The site on this YdhG-like domain-containing protein from Jeotgalicoccus posed a problem of mixed chemistry. Tryptophan, phenylalanine and methionine lay among lysines, a glutamate and small polar groups, so a binder had to cover greasy surface while accommodating neighbours that normally interact with water. Every statement about binding here comes from computed structures, and neither the contacts nor the outcomes were measured.

Target sequence: MTEDVFKPYVEKIEYEAGREKVREVYRWIESEFPELKREVKWSTPLYSHHGTFIVGVKPAKKHFSINHEPKGIEVFSSKIKHAGYSHEKMTYKIKYSDEVDYGLLKEIIEYNIEDKKDAGKFWR

The first baseline was a helical minibinder of 90 residues: QLAKNMTPAELDEQFRMLALFARSAIELSDTWEARLRVIDDSVNDAKSFPDATDAQLAGFKEHVEKELADYPSLIAQFIARLRAYIRERQ

Here is the predicted structure of the unmutated complex.
């Protein structure tokens, strides 16, 4: 059985409801986007497609961060703010107490896949 | 649209992006080992650009120094590894 390389990152979350929320996000991404390949690089659980970065989901102590590269954040910054999430240059943060906006997550991941469909490098 | 060779400006932007990603990953990491793995992967990404000149790699170093200014020990680790790579590819 292929080992679960995301498991150590989930297990570091001290709060069981937080662990389950992050597991649910990983399951949802994999169900909605089965073409994406899960991997760990830069100490970050991430999904790639044909050698290009699509989305990262990294747990921290009180939140987890969704990495969409600066372009993904820039294009969706208004929608990210409307969803109630703070964001930085390449990530937005979902506190373990927040609801996860899966509609937004789907929209941005779909954008990333399309924008990078002809990518010849890992980063855009 | 077909992938194209990178201009010097495009390569510099890739290095700036790698430095930004490294900063983000380091901030979310809570052990030295996890942070060091970010450094290792950042140097390994530079190897994805085998045509990068030593001057362009010095530019990458400058981006990393800027983004990781708060983490001088990690900068030192990055510099040591980048220098080793430059020597090895001679």
């Amino acid at each position: 059985m292929t080992e679960d390389v995301f498991k150590p990152y989930v297990e570091k979350i001290e709060y069981e409801a937080g662990r389950e929320k992050v597991r649910e996000v990983y399951r949802w991404i994999e169900s909605e986007f089965p073409e994406l390949k899960r991997e760990v690089k830069w100490s970050t659980p991430l999904y790639s497609h044909h050698g290009t970065f699509i989305v990262g989901v990294k747990p921290a102590k009180k939140h987890f961060s969704i990495n969409h590269e600066p372009k993904g954040i820039e294009v969706f910054s208004s929608k990210i703010k409307h969803a109630g999430y703070s964001h930085e240059k390449m990530t937005y943060k979902i506190k373990y107490s927040d609801e996860v906006d899966y509609g937004l997550l789907k929209e941005i991941i779909e954008y990333n896949i399309e924008d990078k469909k002809d990518a010849g490098k890992f980063w855009r | 649209q077909l992938a194209k060779n990178m201009t010097p400006a495009e390569l510099d932007e890739q290095f700036r992006m790698l430095a930004l990603f490294a900063r983000s990953a380091i901030e979310l990491s809570d052990t030295w080992e996890a942070r060091l793995r970010v450094i290792d992967d950042s140097v390994n990404d530079a190897k994805s650009f085998p045509d990068a000149t030593d001057a362009q790699l010095a530019g990458f170093k400058e981006h990393v120094e800027k983004e990781l200014a708060d983490y001088p020990s990690l900068i030192a680790q990055f510099i040591a590894r980048l220098r080793a790579y430059i020597r090895e590819r001679q």

Each variant was made from the baseline, meaning the best design so far, and compared with it.

## Variant 1: positions 17 and 38

Swapping methionine 17 to tyrosine and valine 38 to tryptophan was expected to hurt. In the baseline, Met17 on the binder's first helix rested against target Pro70, and Val38 on the second helix met target Trp42. Neither new ring could be placed reliably. Extra bulk may have crowded the interface, but the two swaps were not tested separately, and both were dropped.

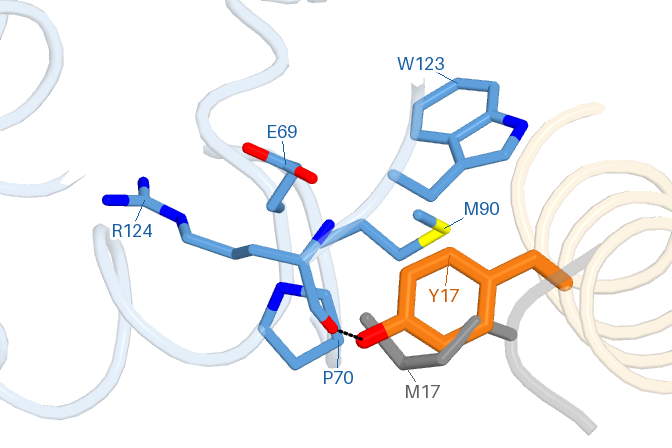
Methionine 17 to tyrosine, with the old side chain in gray, the new one in orange, and target residues including Pro70, Met90 and Trp123 in blue. In every panel, a dashed line is a polar contact in that particular model; the text goes by what most predictions agree on, which may be fewer bonds.

## Variant 2: positions 1, 21, 28 and 41

Glutamine 1 to alanine, phenylalanine 21 to proline, leucine 28 to histidine and aspartate 41 to isoleucine were together expected to hurt badly. The binder's Phe21 had reached from the first helix to target Trp42, Phe53, Asn67, Met90 and Trp123. Its Leu28 had lain against target Lys58 and Ser65, its Asp41 had hydrogen-bonded to the backbone of target Trp42, and its Gln1 had lacked a steady partner.

The variant gave no trustworthy binding geometry and was set aside. Proline removes the aromatic ring and tends to break helices, which made it a plausible cause, though an unproven one.

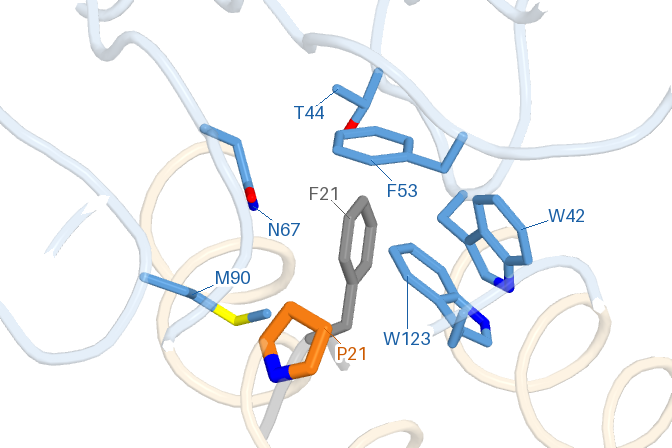
Phenylalanine 21 to proline, with the variant laid onto the earlier pose beside target Trp42, Phe53, Met90 and Trp123.

## Variant 3: positions 6, 21, 38 and 41

This variant combined methionine 6 to tryptophan, phenylalanine 21 to tryptophan, valine 38 to leucine and aspartate 41 to tryptophan. It was expected to hurt severely, and the baseline stayed. Met6, in the binder's opening loop, had touched target Lys121, while the other three original residues had all met target Trp42. Enlarging them at once may have overfilled the space around that ring, but the new arrangement was too uncertain to confirm this.

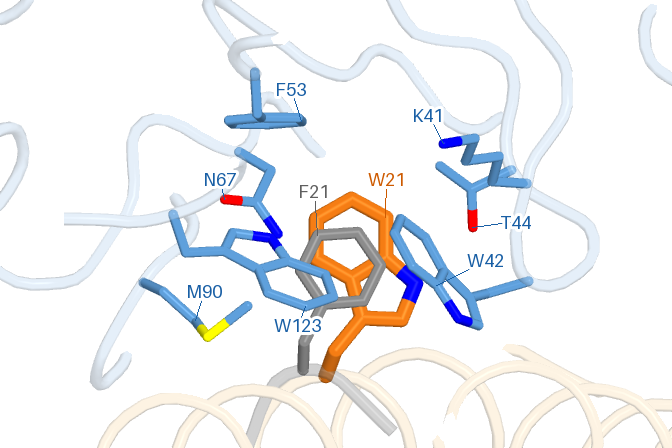
Phenylalanine 21 to tryptophan among target residues including Trp42, Phe53 and Trp123.

## Variant 4: positions 3 and 29

Alanine 3 to lysine, paired with serine 29 to glutamine, was expected to hurt and was not kept. Binder Lys3 gained a hydrogen bond from its backbone to that of target Gly120. In the loop after the first helix, however, Ser29 had hydrogen-bonded to target Lys58, and the longer glutamine only grazed that lysine and target Ser43.

The binder also lost backbone hydrogen bonds between Ala25 and target Lys58 and between Ala34 and target Ser43, along with the contact of Val38 with target Trp42. These losses probably outweighed the gain.

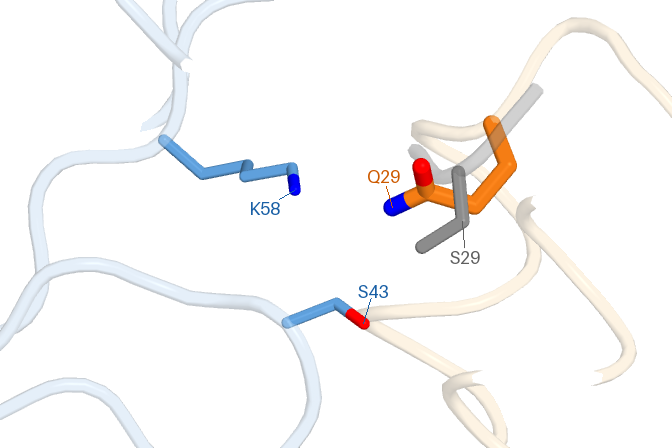
Serine 29 to glutamine near target Ser43 and Lys58.

## Variant 5: positions 21, 25, 27 and 37

Taken together, phenylalanine 21 to glutamate, alanine 25 to valine, glutamate 27 to lysine and arginine 37 to tyrosine were expected to hurt greatly. Binder Ala25 had sat against target Trp42, binder Glu27 had been close to target Glu88, and binder Arg37 had only brushed target Tyr9 and Ser43. No dependable model of the new contacts emerged. Putting a carboxylate into the largely nonpolar surroundings of binder Phe21 was likely costly, although any of the swaps could have contributed. None was retained.

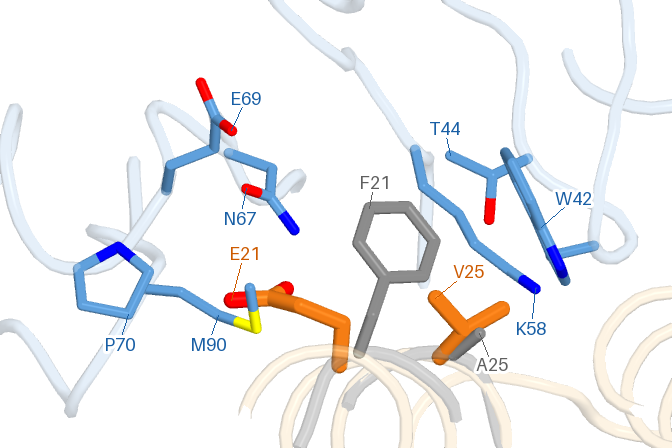
Phenylalanine 21 to glutamate and alanine 25 to valine, with the variant laid onto the earlier pose near target Trp42, Lys58, Asn67 and Met90.

## Variant 6: positions 27 and 28

Swapping glutamate 27 to arginine and leucine 28 to aspartate was expected to help greatly, and this variant became the baseline. Near the end of the binder's first helix, Glu27 had faced another negative charge in target Glu88. Arg27 formed a salt bridge with it instead, while coming near the positive target Lys93. Binder Asp28 kept contact with target Lys58, reached target Ala60, and hydrogen-bonded to target His63 and Ser65.

The backbone hydrogen bond from binder Ala25 to target Lys58 disappeared. Both the charge pairing and the new polar bonds could have explained the gain, and this variant did not distinguish them.

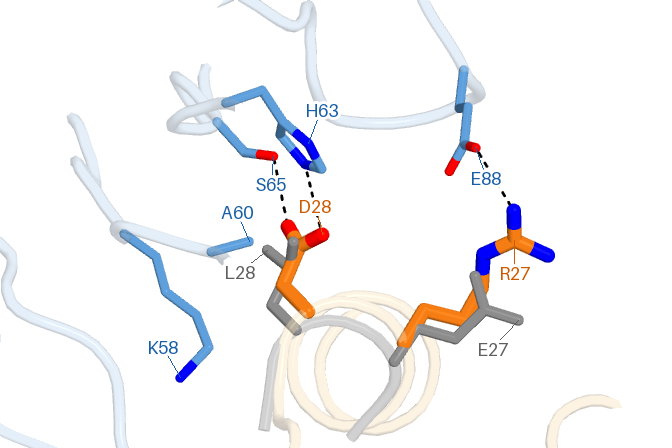
Leucine 28 to aspartate and glutamate 27 to arginine, with target Lys58, Ala60, His63, Ser65 and Glu88.

## Variant 7: positions 2 and 21

Leucine 2 to valine and phenylalanine 21 to leucine were expected to hurt substantially, so both were discarded. Binder Leu21 still touched target Trp42, Met90 and Trp123, but no longer reached Thr44, Phe53 or Asn67. In the opening loop, Leu2 had leaned on target Lys121 and Phe122, whereas valine barely reached the latter. Both swaps preserved hydrophobic character while shrinking the side chain, suggesting that size and shape mattered at one or both positions.

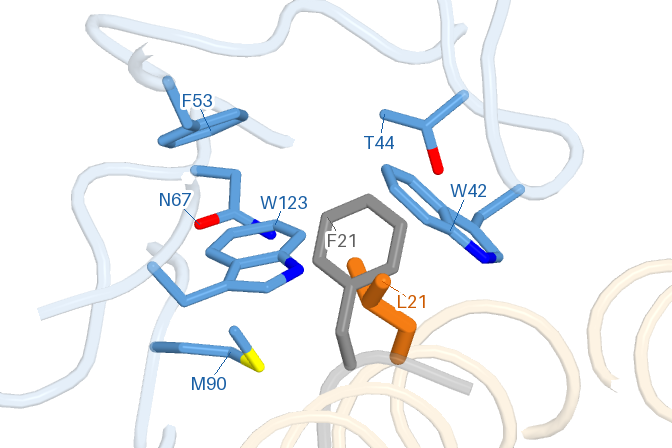
Phenylalanine 21 to leucine among target Trp42, Thr44, Phe53, Asn67, Met90 and Trp123.

## Variant 8: positions 14 and 67

The pair glutamine 14 to arginine and glutamate 67 to valine was expected to hurt badly and was rejected. On the first helix, Arg14 preserved the glutamine's contact with target Trp123, including the hydrogen bond to its backbone, but lost target Lys121. Binder Leu18 shifted from target Trp42 to Trp123, and binder Phe21 lost target Phe53, hinting that the helix sat differently. Position 67, on the binder's third helix, had no steady target contact in either form, though valine could have affected the fold.

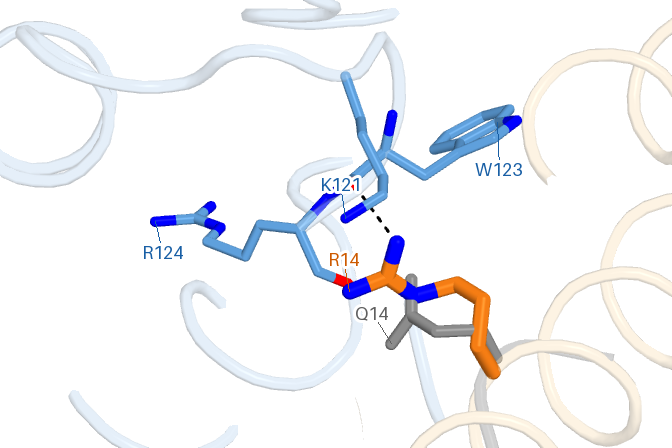
Glutamine 14 to arginine, with the old binder laid onto the new pose beside target Lys121, Trp123 and Arg124.

## Variant 9: position 29

On its own, serine 29 to tryptophan was expected to hurt severely. The ring found target Ala60 and Lys61, but the serine's hydrogen bond to target Lys58 was gone, and binder Phe21 lost touch with target Phe53. As with the earlier glutamine, a larger side chain seemed a poor substitute for a short, well-placed hydroxyl. Serine stayed.

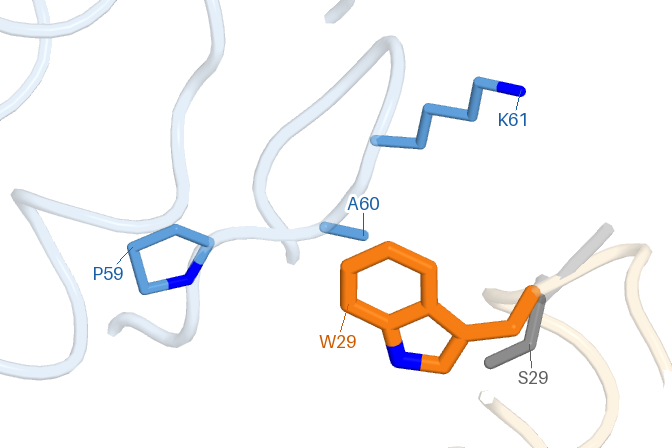
Serine 29 to tryptophan, with the old binder laid onto the new pose near target Pro59, Ala60 and Lys61.

## Variant 10: position 17

Methionine 17 to proline was expected to hurt, leaving the baseline unchanged. The methionine had spanned target Glu69, Pro70 and Trp123, and proline retained only the tryptophan. Lost packing and strain in the helix were both reasonable explanations. A new hydrogen bond from binder Asp45 to target Trp42 did not make up the difference.

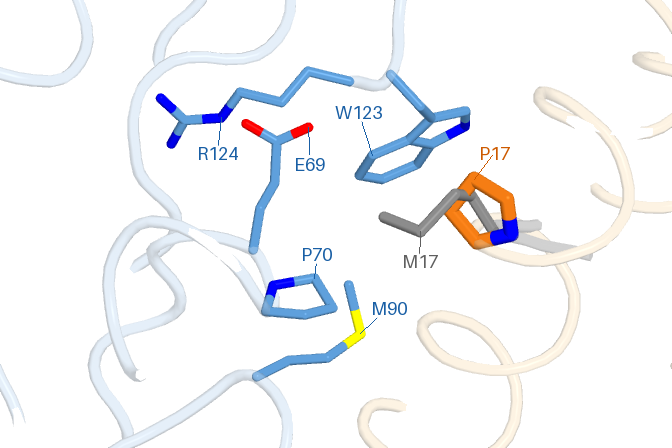
Methionine 17 to proline beside target residues including Glu69, Pro70 and Trp123.

## Variant 11: position 18

The single swap of leucine 18 to threonine was expected to help a great deal and was carried forward. Like the leucine, this first-helix threonine lay against target Trp42, but it also hydrogen-bonded to target Trp123. Binder Ala25 regained contact with target Trp42. Threonine offers both a methyl group and a hydroxyl, which probably suited tryptophans that present polar atoms as well as flat nonpolar faces. Its smaller size may also have let the helix settle closer.

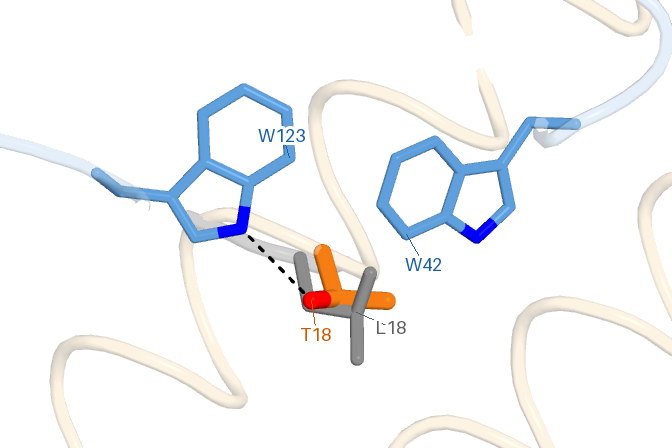
Leucine 18 to threonine with target Trp42 and Trp123.

## Variant 12: position 62

Changing glutamate 62 to alanine was expected to make little difference, and it was not adopted. This third-helix position had no lasting contact with the target before or after. Binder Leu2 lost its contact with target Gly51, at no apparent cost.

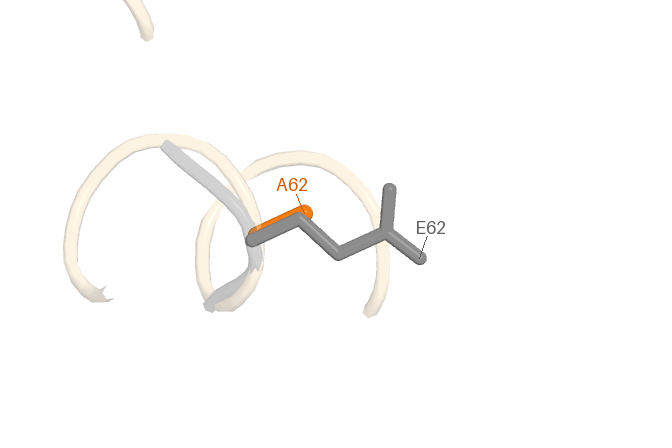
Glutamate 62 to alanine, with no target residue close enough to be drawn.

## Variant 13: positions 20, 21, 28 and 67

Leucine 20 to alanine, phenylalanine 21 to serine, aspartate 28 to glutamate and glutamate 67 to arginine were expected to hurt greatly as a set, and were dropped. Binder Ala20 scarcely reached target Met90, where leucine had packed, and binder Ser21 kept only target Trp42 and Trp123. The binder's Glu28 preserved the hydrogen bonds to target His63 and Ser65 but lost Ala60, while its Arg67 had no steady partner.

Hydrogen bonds from binder Ser29 and Ala34 also vanished, and binder Arg16 approached the like-charged target Lys89. New contacts from binder Glu10 and Asp41 did not compensate. Losing the ring at position 21 was a likely contributor, though it was not isolated.

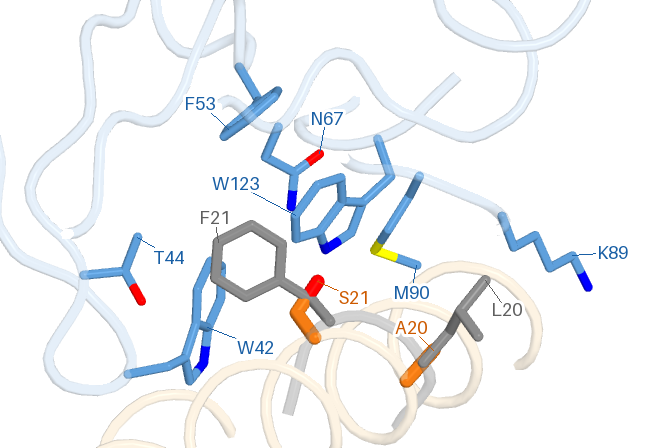
Phenylalanine 21 to serine and leucine 20 to alanine near target Trp42, Phe53, Lys89, Met90 and Trp123.

## Variant 14: positions 6, 20, 28 and 45

Methionine 6 to leucine, leucine 20 to glutamate, aspartate 28 to leucine and aspartate 45 to phenylalanine were together expected to help, and all entered the baseline. Binder Leu6 kept the contact with target Lys121, and position 20 traded packing against target Met90 for a salt bridge with target Lys89. On the second helix, Asp45 had only skimmed target Trp42, whereas Phe45 lay against both that ring and target Phe122. Binder Ser42 also gained a hydrogen bond to target Trp42.

In exchange, position 28 gave up its hydrogen bonds and binder Phe21 lost target Met90. The added aromatic packing and charge pairing plausibly outweighed these losses.

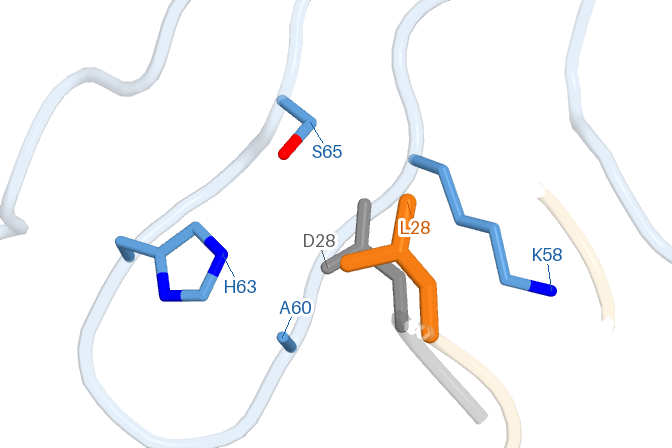
Aspartate 28 to leucine with target Lys58, Ala60, His63 and Ser65.

## Variant 15: position 28

Swapping leucine 28 to aspartate alone was expected neither to help nor to hurt appreciably, so leucine remained. Aspartate restored the hydrogen bonds to target His63 and Ser65, and binder Phe21 again touched target Met90. The cost of stripping water from a carboxylate may have offset these gains. The tie suggested that variant 14 owed its advantage to its other swaps. It also pointed to Arg27 in variant 6, less securely because the surrounding sequence differed.

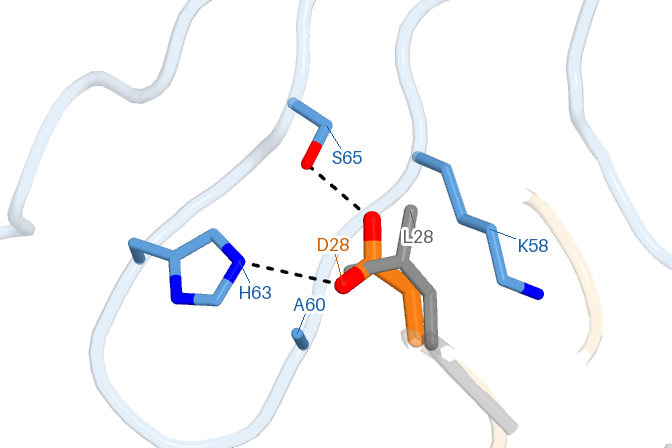
Leucine 28 to aspartate with target Lys58, Ala60, His63 and Ser65.

## Variant 16: position 1

Glutamine 1 to tryptophan was expected to leave binding much the same, and the baseline stood. The glutamine had touched target Phe122, and tryptophan added target Lys41 and Trp42. The contacts did not explain why the broader coverage brought no benefit.

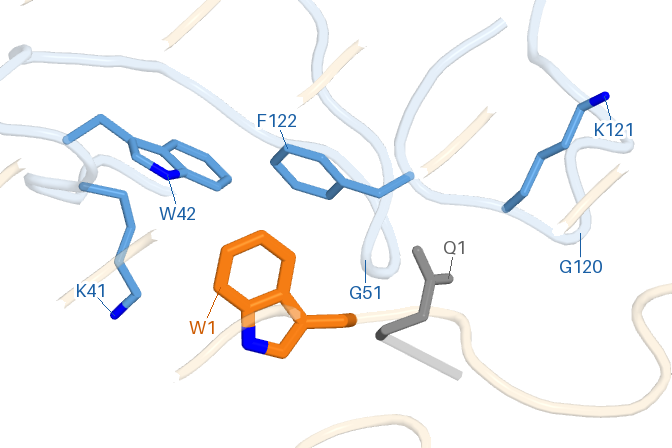
Glutamine 1 to tryptophan near target residues including Lys41, Trp42 and Phe122.

## The design and its site

The best design overall was variant 14, predicted to be far better than the start. Its net swaps were methionine 6 to leucine, leucine 18 to threonine, leucine 20 to glutamate, glutamate 27 to arginine and aspartate 45 to phenylalanine, and its interface was modelled with confidence.

Final sequence: QLAKNLTPAELDEQFRMTAEFARSAIRLSDTWEARLRVIDDSVNFAKSFPDATDAQLAGFKEHVEKELADYPSLIAQFIARLRAYIRERQ

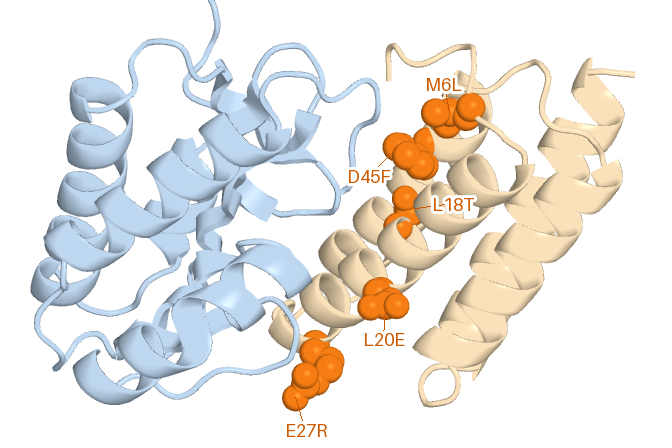
The whole final complex, with the target in pale blue, the binder in pale orange and the side chains that differ from the start as orange spheres.

The predictions favored a binder built around target Trp42 and Trp123. Binder Phe21 lay at the centre, and every variant that replaced it fared far worse, although always alongside other swaps. A small side chain able to both pack and hydrogen-bond at binder position 18 gave the clearest individual gain. The binder's Met17, Ala25, Val38 and Phe45 supplied the surrounding nonpolar contact, while its Gln14 and Asp41 bonded to the target backbone.

At the rim, the models favored complementary charges, with Arg27 facing target Glu88 and Glu20 facing target Lys89, and a small hydroxyl at position 29 for target Lys58. Binder position 28 accepted leucine or aspartate about equally. The predictions argued against proline in the first helix, bulk at position 29, and combinations that enlarged side chains already fitted against target Trp42.